Interviewer: The target is 5-carboxymethyl-2-hydroxymuconate isomerase from Cupriavidus.

Target sequence: MPHLITETTRQLADRIDFAQVFAGVHRELAGHGYAQLADLKSRLLVAEVALTGDDPEAGFIVTHLVMTNARPEPVQAAMAAVVLAHTAAAVRQAAFAGNVQVCVLHRLAAQGTYGKTVVVSPGAA

Starting minibinder: SMTPEELSELQIELFEKQEEANVFFEGAFERLEREGGSEEEVAALAEARNANNQVYLATLKALPGWS

In silico complex, binder last:
């Protein structure tokens, strides 16, 4: 049940519609059968202080793709490629002046300790 | 009973078949669009792709050690 935790700079967060990026990623991951659409959860975290090397004009976008089930490396690579492609396209559309490093890190949640429940909203009266 | 290595190999085989299906459906959508397929025909193909995706995911969930 993948989680996407994306970290970036204020400058990039202000120029990119990450809600639209996440929607595209979710649609493609589910469309390829890599995950159930409803199980994909994404959020953006903006660093209060950020620096790439010694260049204040450079940016980064780092996504942690957190898996709850171990997947073989080819599956991990295919999922990461979807995230990379959508994120990179968003950077190009934003016409950001500096260089941007776009990264995906795979993480595996400890097996057997991941808990999930669905709290169903009460129906309207 | 399956060893961890046998389980990993099975997961890779399932993934390879799923990727073949993805290529097939992408080509089928492109052909349908090129030949003027109706919205109803596109929706039916999308439902078939979703059904294949559900079989793949259900198969993975049935494997030993899936959590």
């Amino acid at each position: 049940m993948p989680h996407l935790i994306t970290e970036t700079t204020r400058q990039l967060a202000d120029r990119i519609d990450f809600a639209q990026v996440f929607a595209g990623v979710h649609r493609e991951l589910a469309g390829h059968g890599y995950a159930q659409l409803a199980d994909l959860k994404s959020r953006l975290l903006v660093a209060e202080v950020a620096l790439t090397g010694d260049d204040p004009e450079a940016g980064f976008i780092v996504t942690h793709l957190v898996m709850t089930n171990a997947r073989p490396e080819p599956v991990q690579a295919a999922m990461a490629a979807v995230v990379l492609a959508h994120t990179a396209a968003a950077v190009r559309q934003a016409a950001f002046a500096g260089n941007v490093q776009v990264c995906v890190l795979h993480r595996l949640a400890a097996q057997g300790t991941y808990g999930k429940t669905v709290v169903v909203s009460p129906g309207a009266a | 009973s399956m060893t961890p290595e046998e389980l990993s190999e099975l997961q890779i085989e399932l993934f390879e078949k799923q990727e073949e299906a993805n290529v097939f459906f992408e080509g089928a959508f492109e052909r349908l669009e090129r030949e003027g397929g109706s919205e109803e025909e596109v929706a039916a193909l999308a439902e078939a792709r979703n059904a294949n995706n559900q079989v793949y995911l259900a198969t993975l969930k049935a494997l030993p050690g899936w959590s």

Designer: Every structure and every effect on binding here is a computational prediction, not a measurement.

Interviewer: Is predicted binding diminished in the E19M+R49N variant?

Designer: Yes, diminished. E19, on the binder's first helix, packs against the target's Y34 and hydrogen-bonds to it; methionine only grazes that ring. On the second helix, R49 rests against the target's G31, whereas asparagine bonds to its backbone. That new bond may not make up for the loss at Y34. The starting design remains the incumbent.

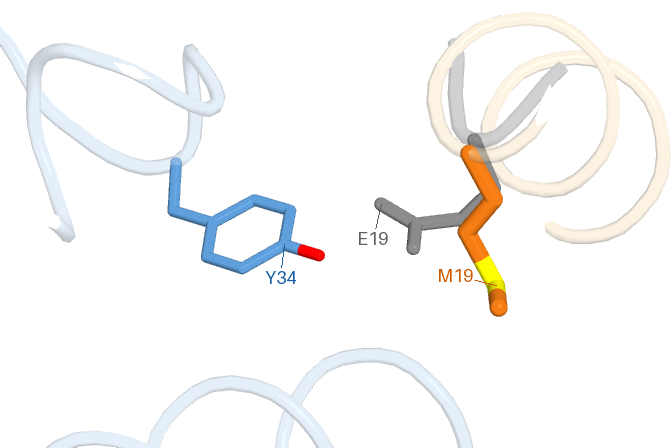
E19M beside Y34, with the old side chain gray, the new one orange and target residues blue. The close-ups each come from a single predicted structure, whose polar contacts are dashed; only those that persist from model to model count as bonds in the text.

Interviewer: Does I12S+R49L reduce the binder's predicted affinity?

Designer: Yes, sharply, and the binder can no longer be placed reliably. I12, on the first helix, lies against the target's P72. Small, polar serine probably covers that nonpolar ring poorly, but R49 changes too, so neither substitution alone takes the blame.

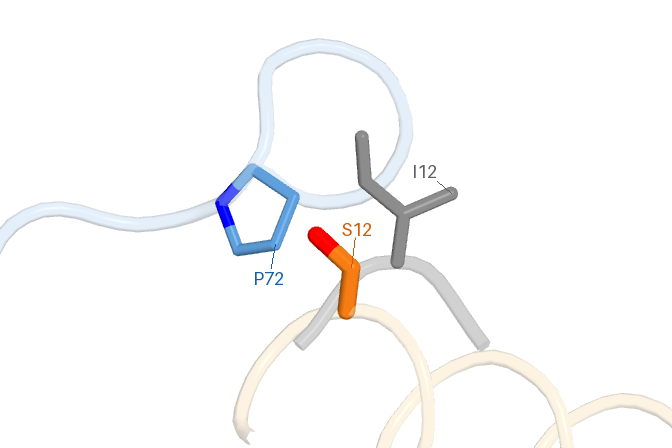
I12S with the target's P72.

Interviewer: Is F15L+N53H expected to bind worse than the incumbent?

Designer: Yes, far worse, with no dependable docking. F15, on the first helix, nestles among the target's Y34, P74, V75 and A78. N53, on the second, hydrogen-bonds to the backbone of the target's A30 and G31. Leucine may underfill the hydrophobic patch, and histidine may not reproduce the amide's geometry.

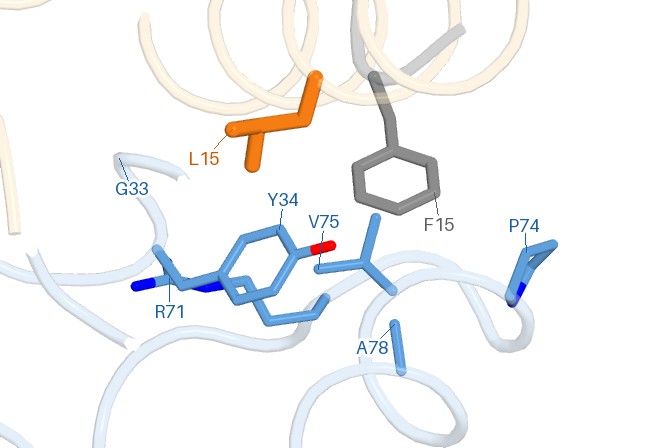
F15L among target residues including Y34, P74, V75 and A78.

Interviewer: Does E19Y+K61R favour predicted binding or disfavour it?

Designer: Disfavours it, and the variant's position is uncertain. K61, on the second helix, only brushes the target's Q36, and arginine keeps its charge. I suspect the bulky tyrosine more, since it replaces the carboxylate that bonds to the target's Y34.

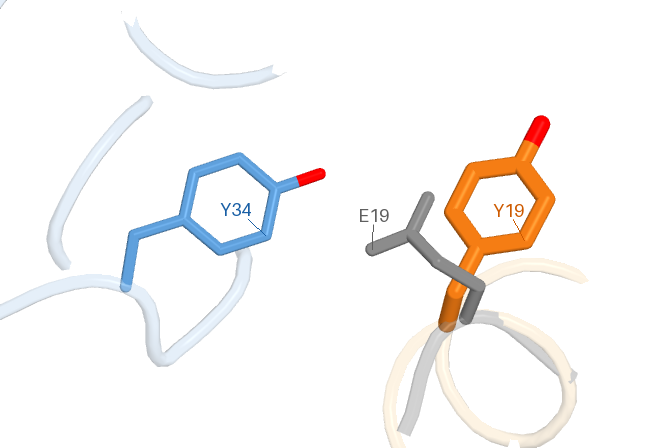
E19Y near the target's Y34, with the variant overlaid on the earlier pose.

Interviewer: Is F15N+G65Q predicted to be deleterious?

Designer: Yes, severely, and no trustworthy arrangement emerges. G65, in the binder's tail, has no lasting contact to lose, though glutamine could restrict its backbone. The likelier cause is trading F15's ring for a small polar amide in a hydrophobic patch.

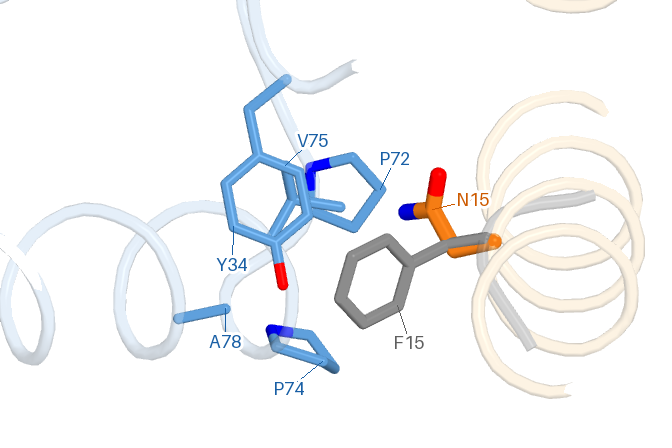
F15N overlaid on the earlier pose, near the target's Y34, P72, P74, V75 and A78.

Interviewer: Is N22Q+R49N a stronger binder in the predictions?

Designer: No, much weaker, and its placement is unresolved. N22, on the first helix, lies against the target's H32 and bonds to its backbone. Glutamine has the same amide on a longer arm, which may overshoot. R49N is again present, so the effects cannot be separated.

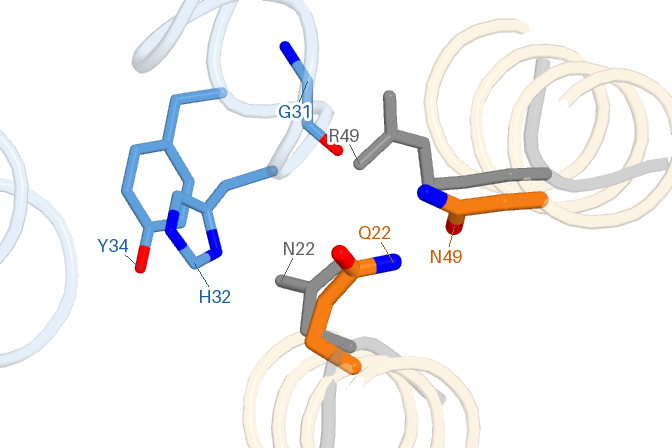
N22Q+R49N with the target's G31, H32 and Y34.

Interviewer: Is modelled binding diminished with K17L+E26Y?

Designer: Yes, diminished. Both sit on the first helix. Position 17 makes no consistent contact before or after. E26 hydrogen-bonds to the target's H32, and tyrosine finds no stable partner. That lost bond might matter, but so might swapping two charged residues for more hydrophobic ones.

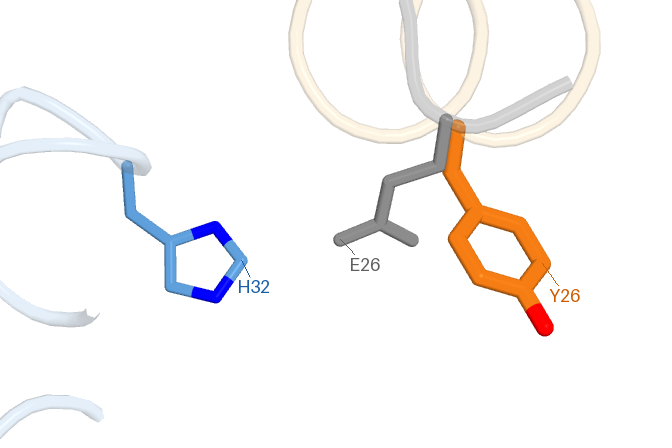
E26Y near the target's H32.

Interviewer: Does F15L+E26Q lower the computed affinity?

Designer: Yes, it lowers it. Leucine leaves F15's patch for the target's R71 and P72, and glutamine drops the bond to the target's H32. The first helix appears to shift: its Q18 bonds to the backbone of the target's G33 instead of H32, while its Q11 and N22 lose their packing. I infer that the phenylalanine helps hold this helix in register.

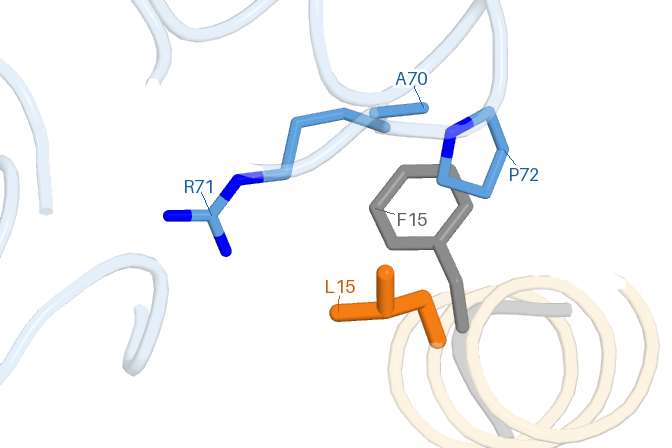
F15L by the target's A70, R71 and P72, with the old binder overlaid on the new pose.

Interviewer: Is the binder predicted to be worse after S8N+N52H?

Designer: No, it binds better in the model and becomes the incumbent. Position 8, early in the first helix, just skims the target's P72 as either residue. Position 52, on the second helix, has no persistent contact either way. The contacts don't explain the gain.

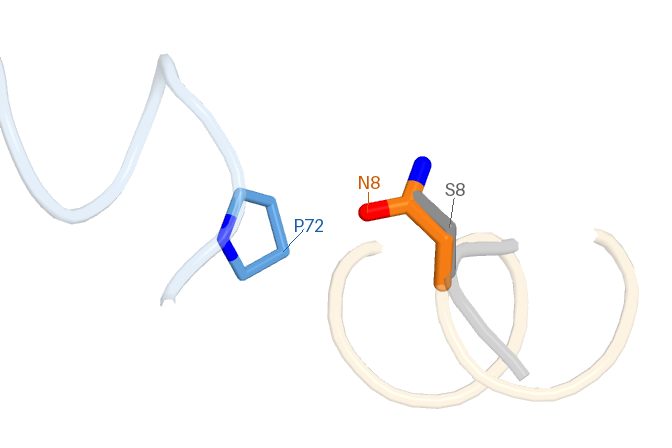
S8N beside the target's P72.

Interviewer: Do the predictions favour or disfavour G37A+E39P?

Designer: Neither, it seems, so it is not kept. G37 is in the loop between the helices and E39 begins the second, where proline is often tolerated. Neither position engages the target before or after. Elsewhere, I12 reaches the target's P74, and E26 regains a bond to the target's H32 that the incumbent lacks, without evident benefit.

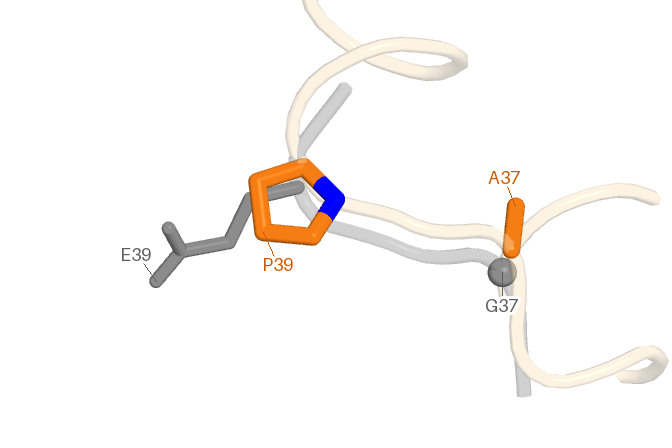
G37A+E39P, with no target residue close enough to draw.

Interviewer: Is F15L+R49Y deleterious to predicted binding?

Designer: Yes, strongly, leaving no reliable bound arrangement. Leucine again replaces the ring in the hydrophobic patch, while a rigid tyrosine replaces the flexible arginine lying against the target's G31. Either could spoil the fit.

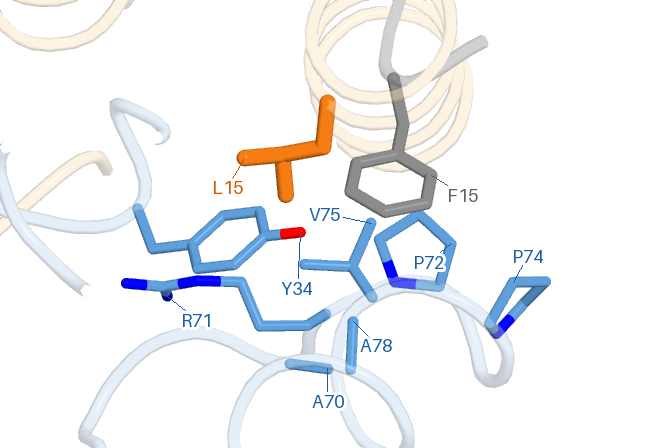
F15L with target residues including Y34, R71, P72, P74 and V75.

Interviewer: Should we expect R49A+L57I to bind more strongly?

Designer: No, far more weakly, and the docking is uncertain. Alanine probably cannot reach the target's G31. L57, on the second helix, fits against the target's A35 and Q36; isoleucine is equally hydrophobic but branches nearer the backbone, which may suit both the helix and that surface less.

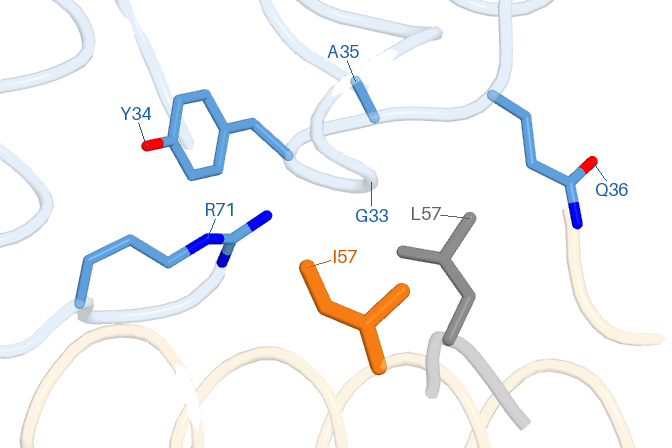
L57I near the target's G33, Y34, A35, Q36 and R71.

Interviewer: Is computed binding diminished in F15L+K61A?

Designer: Yes, greatly, with no clear placement. K61 has only a glancing contact with the target's Q36, so suspicion falls mainly on losing F15. Leucine there has now fared badly with several different partners, which suggests that hydrophobicity alone is not enough.

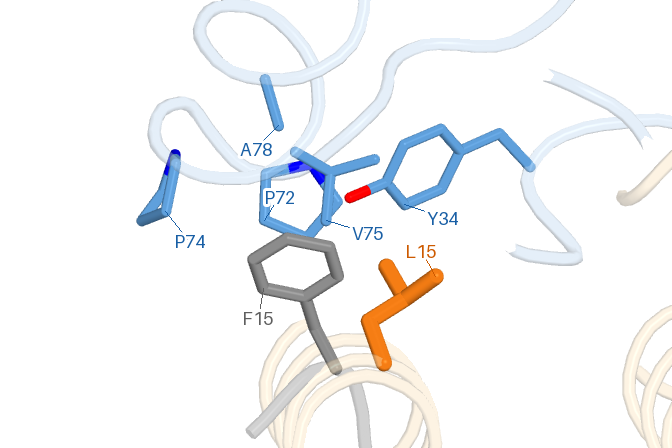
F15L near the target's Y34, P72, P74, V75 and A78.

Interviewer: Does V23A+A62E reduce predicted affinity?

Designer: No, it raises it, and both substitutions join the incumbent. Position 23 on the first helix and 62 on the second make no sustained target contact, old or new. The tail's S67 picks up a hydrogen bond to the target's N69. Alanine suits a helix better than valine, so an indirect effect is plausible, though unproven.

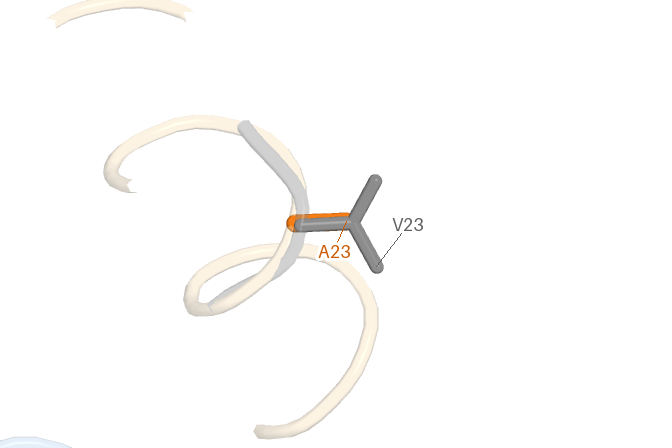
V23A, with no target residue near enough to show.

Interviewer: Does E19K+W66D bind worse than the incumbent in the model?

Designer: Yes, far worse. Lysine loses E19's hold on the target's Y34. In the tail, W66 lies against the target's N69 and R71; aspartate still touches N69, hydrogen-bonds to it and forms a salt bridge with R71. But neighbouring S67 loses its bonds to N69. The new polar contacts apparently cannot repay the losses.

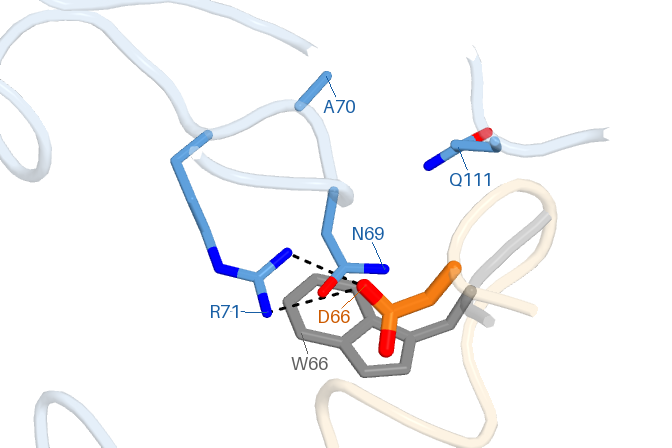
W66D with the target's N69, A70, R71 and Q111.

Interviewer: Is L14R+E26H predicted to favour binding or disfavour it?

Designer: To favour it, making this the new incumbent. Neither first-helix position holds a steady contact before or after, as E26's bond is already absent. Elsewhere, Q11 gains hydrogen bonds to the target's R71 and the backbone of A70, and L60 settles against R71, while F15 lets go of the target's A78. A closer fit around that target loop may explain the gain, but I cannot credit either substitution alone.

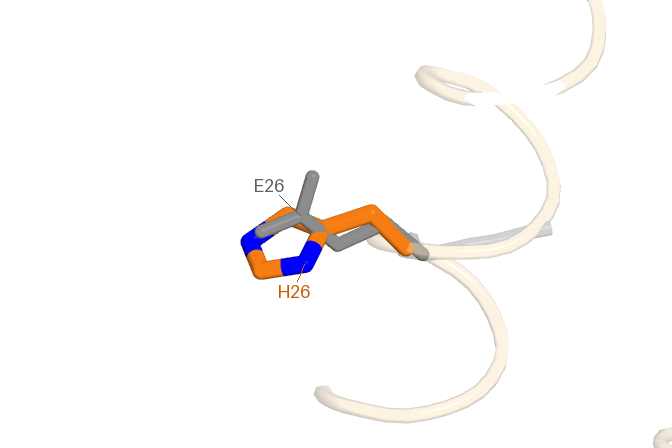
E26H, with no target residue within drawing range.

Interviewer: Is I12R+Q18N deleterious, by the predictions?

Designer: Yes, deleterious, so the incumbent stays. Arginine keeps I12's contact with the target's P72 and extends to P74, and asparagine preserves Q18's bond to the backbone of the target's H32. Other contacts appear too, but L60 comes away from the target's R71. That loss, or a charge beside nonpolar prolines, may be responsible; the contacts don't settle it.

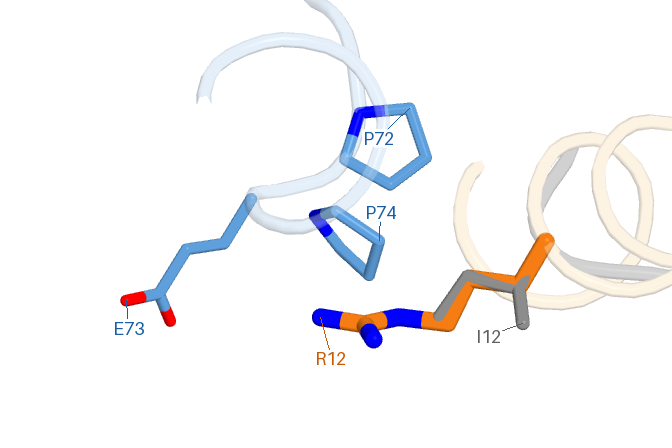
I12R beside the target's P72, E73 and P74.

Interviewer: Is E19G+R49S a stronger predicted binder?

Designer: No, much weaker, with no convincing placement. Glycine removes the side chain that engages the target's Y34 and tends to loosen a helix, while serine is probably too short to replace R49 against the target's G31.

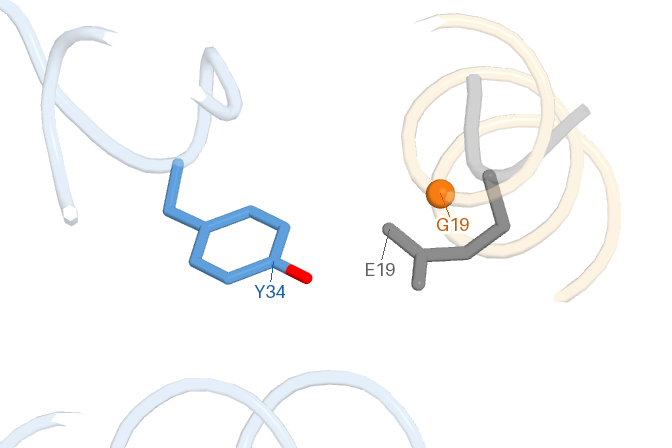
E19G near the target's Y34, with the variant overlaid on the earlier pose.

Interviewer: Which design comes out best overall?

Designer: The incumbent carrying S8N+L14R+V23A+E26H+N52H+A62E. It is predicted to bind far better than the start, with a confidently modelled interface.

Final sequence: SMTPEELNELQIERFEKQEEANAFFHGAFERLEREGGSEEEVAALAEARNAHNQVYLATLKELPGWS

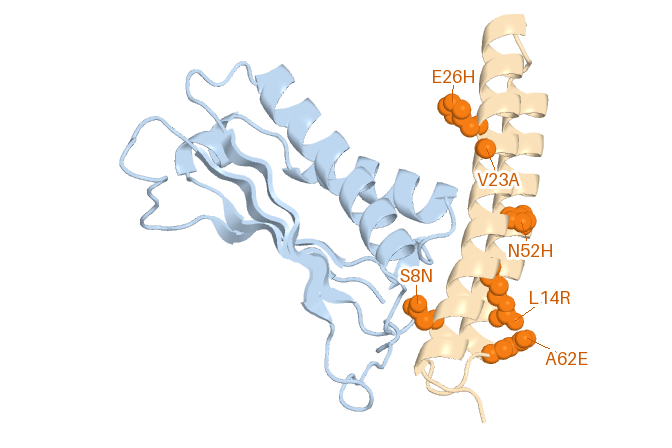
The final complex, with the target pale blue, the binder pale orange and side chains that differ from the start as orange spheres.

Interviewer: What does this target want from a binder?

Designer: On the first helix, the predictions favour aromatic F15 against the target's Y34, P74 and V75, nonpolar I12 against its P72, and glutamate at 19 for its Y34. Amides suit the exposed backbone: the binder's Q18 and N22 bond to the target's H32, N53 to A30 and G31, and Q11 to A70 as well as to R71.

On the second helix, they favour keeping R49 against the target's G31, Q54 and L57 at its Q36, and Y56 and L60 at its R71. In the tail, W66 and S67 hold the target's N69, and the backbone of G65 bonds to its Q111.

They argue against shrinking F15 or replacing E19 or R49: every round that does so loses, although substitutions always come paired. Extra contacts do not guarantee a gain, and the predicted improvements all come from positions at the rim or away from the target, with the central side chains left intact.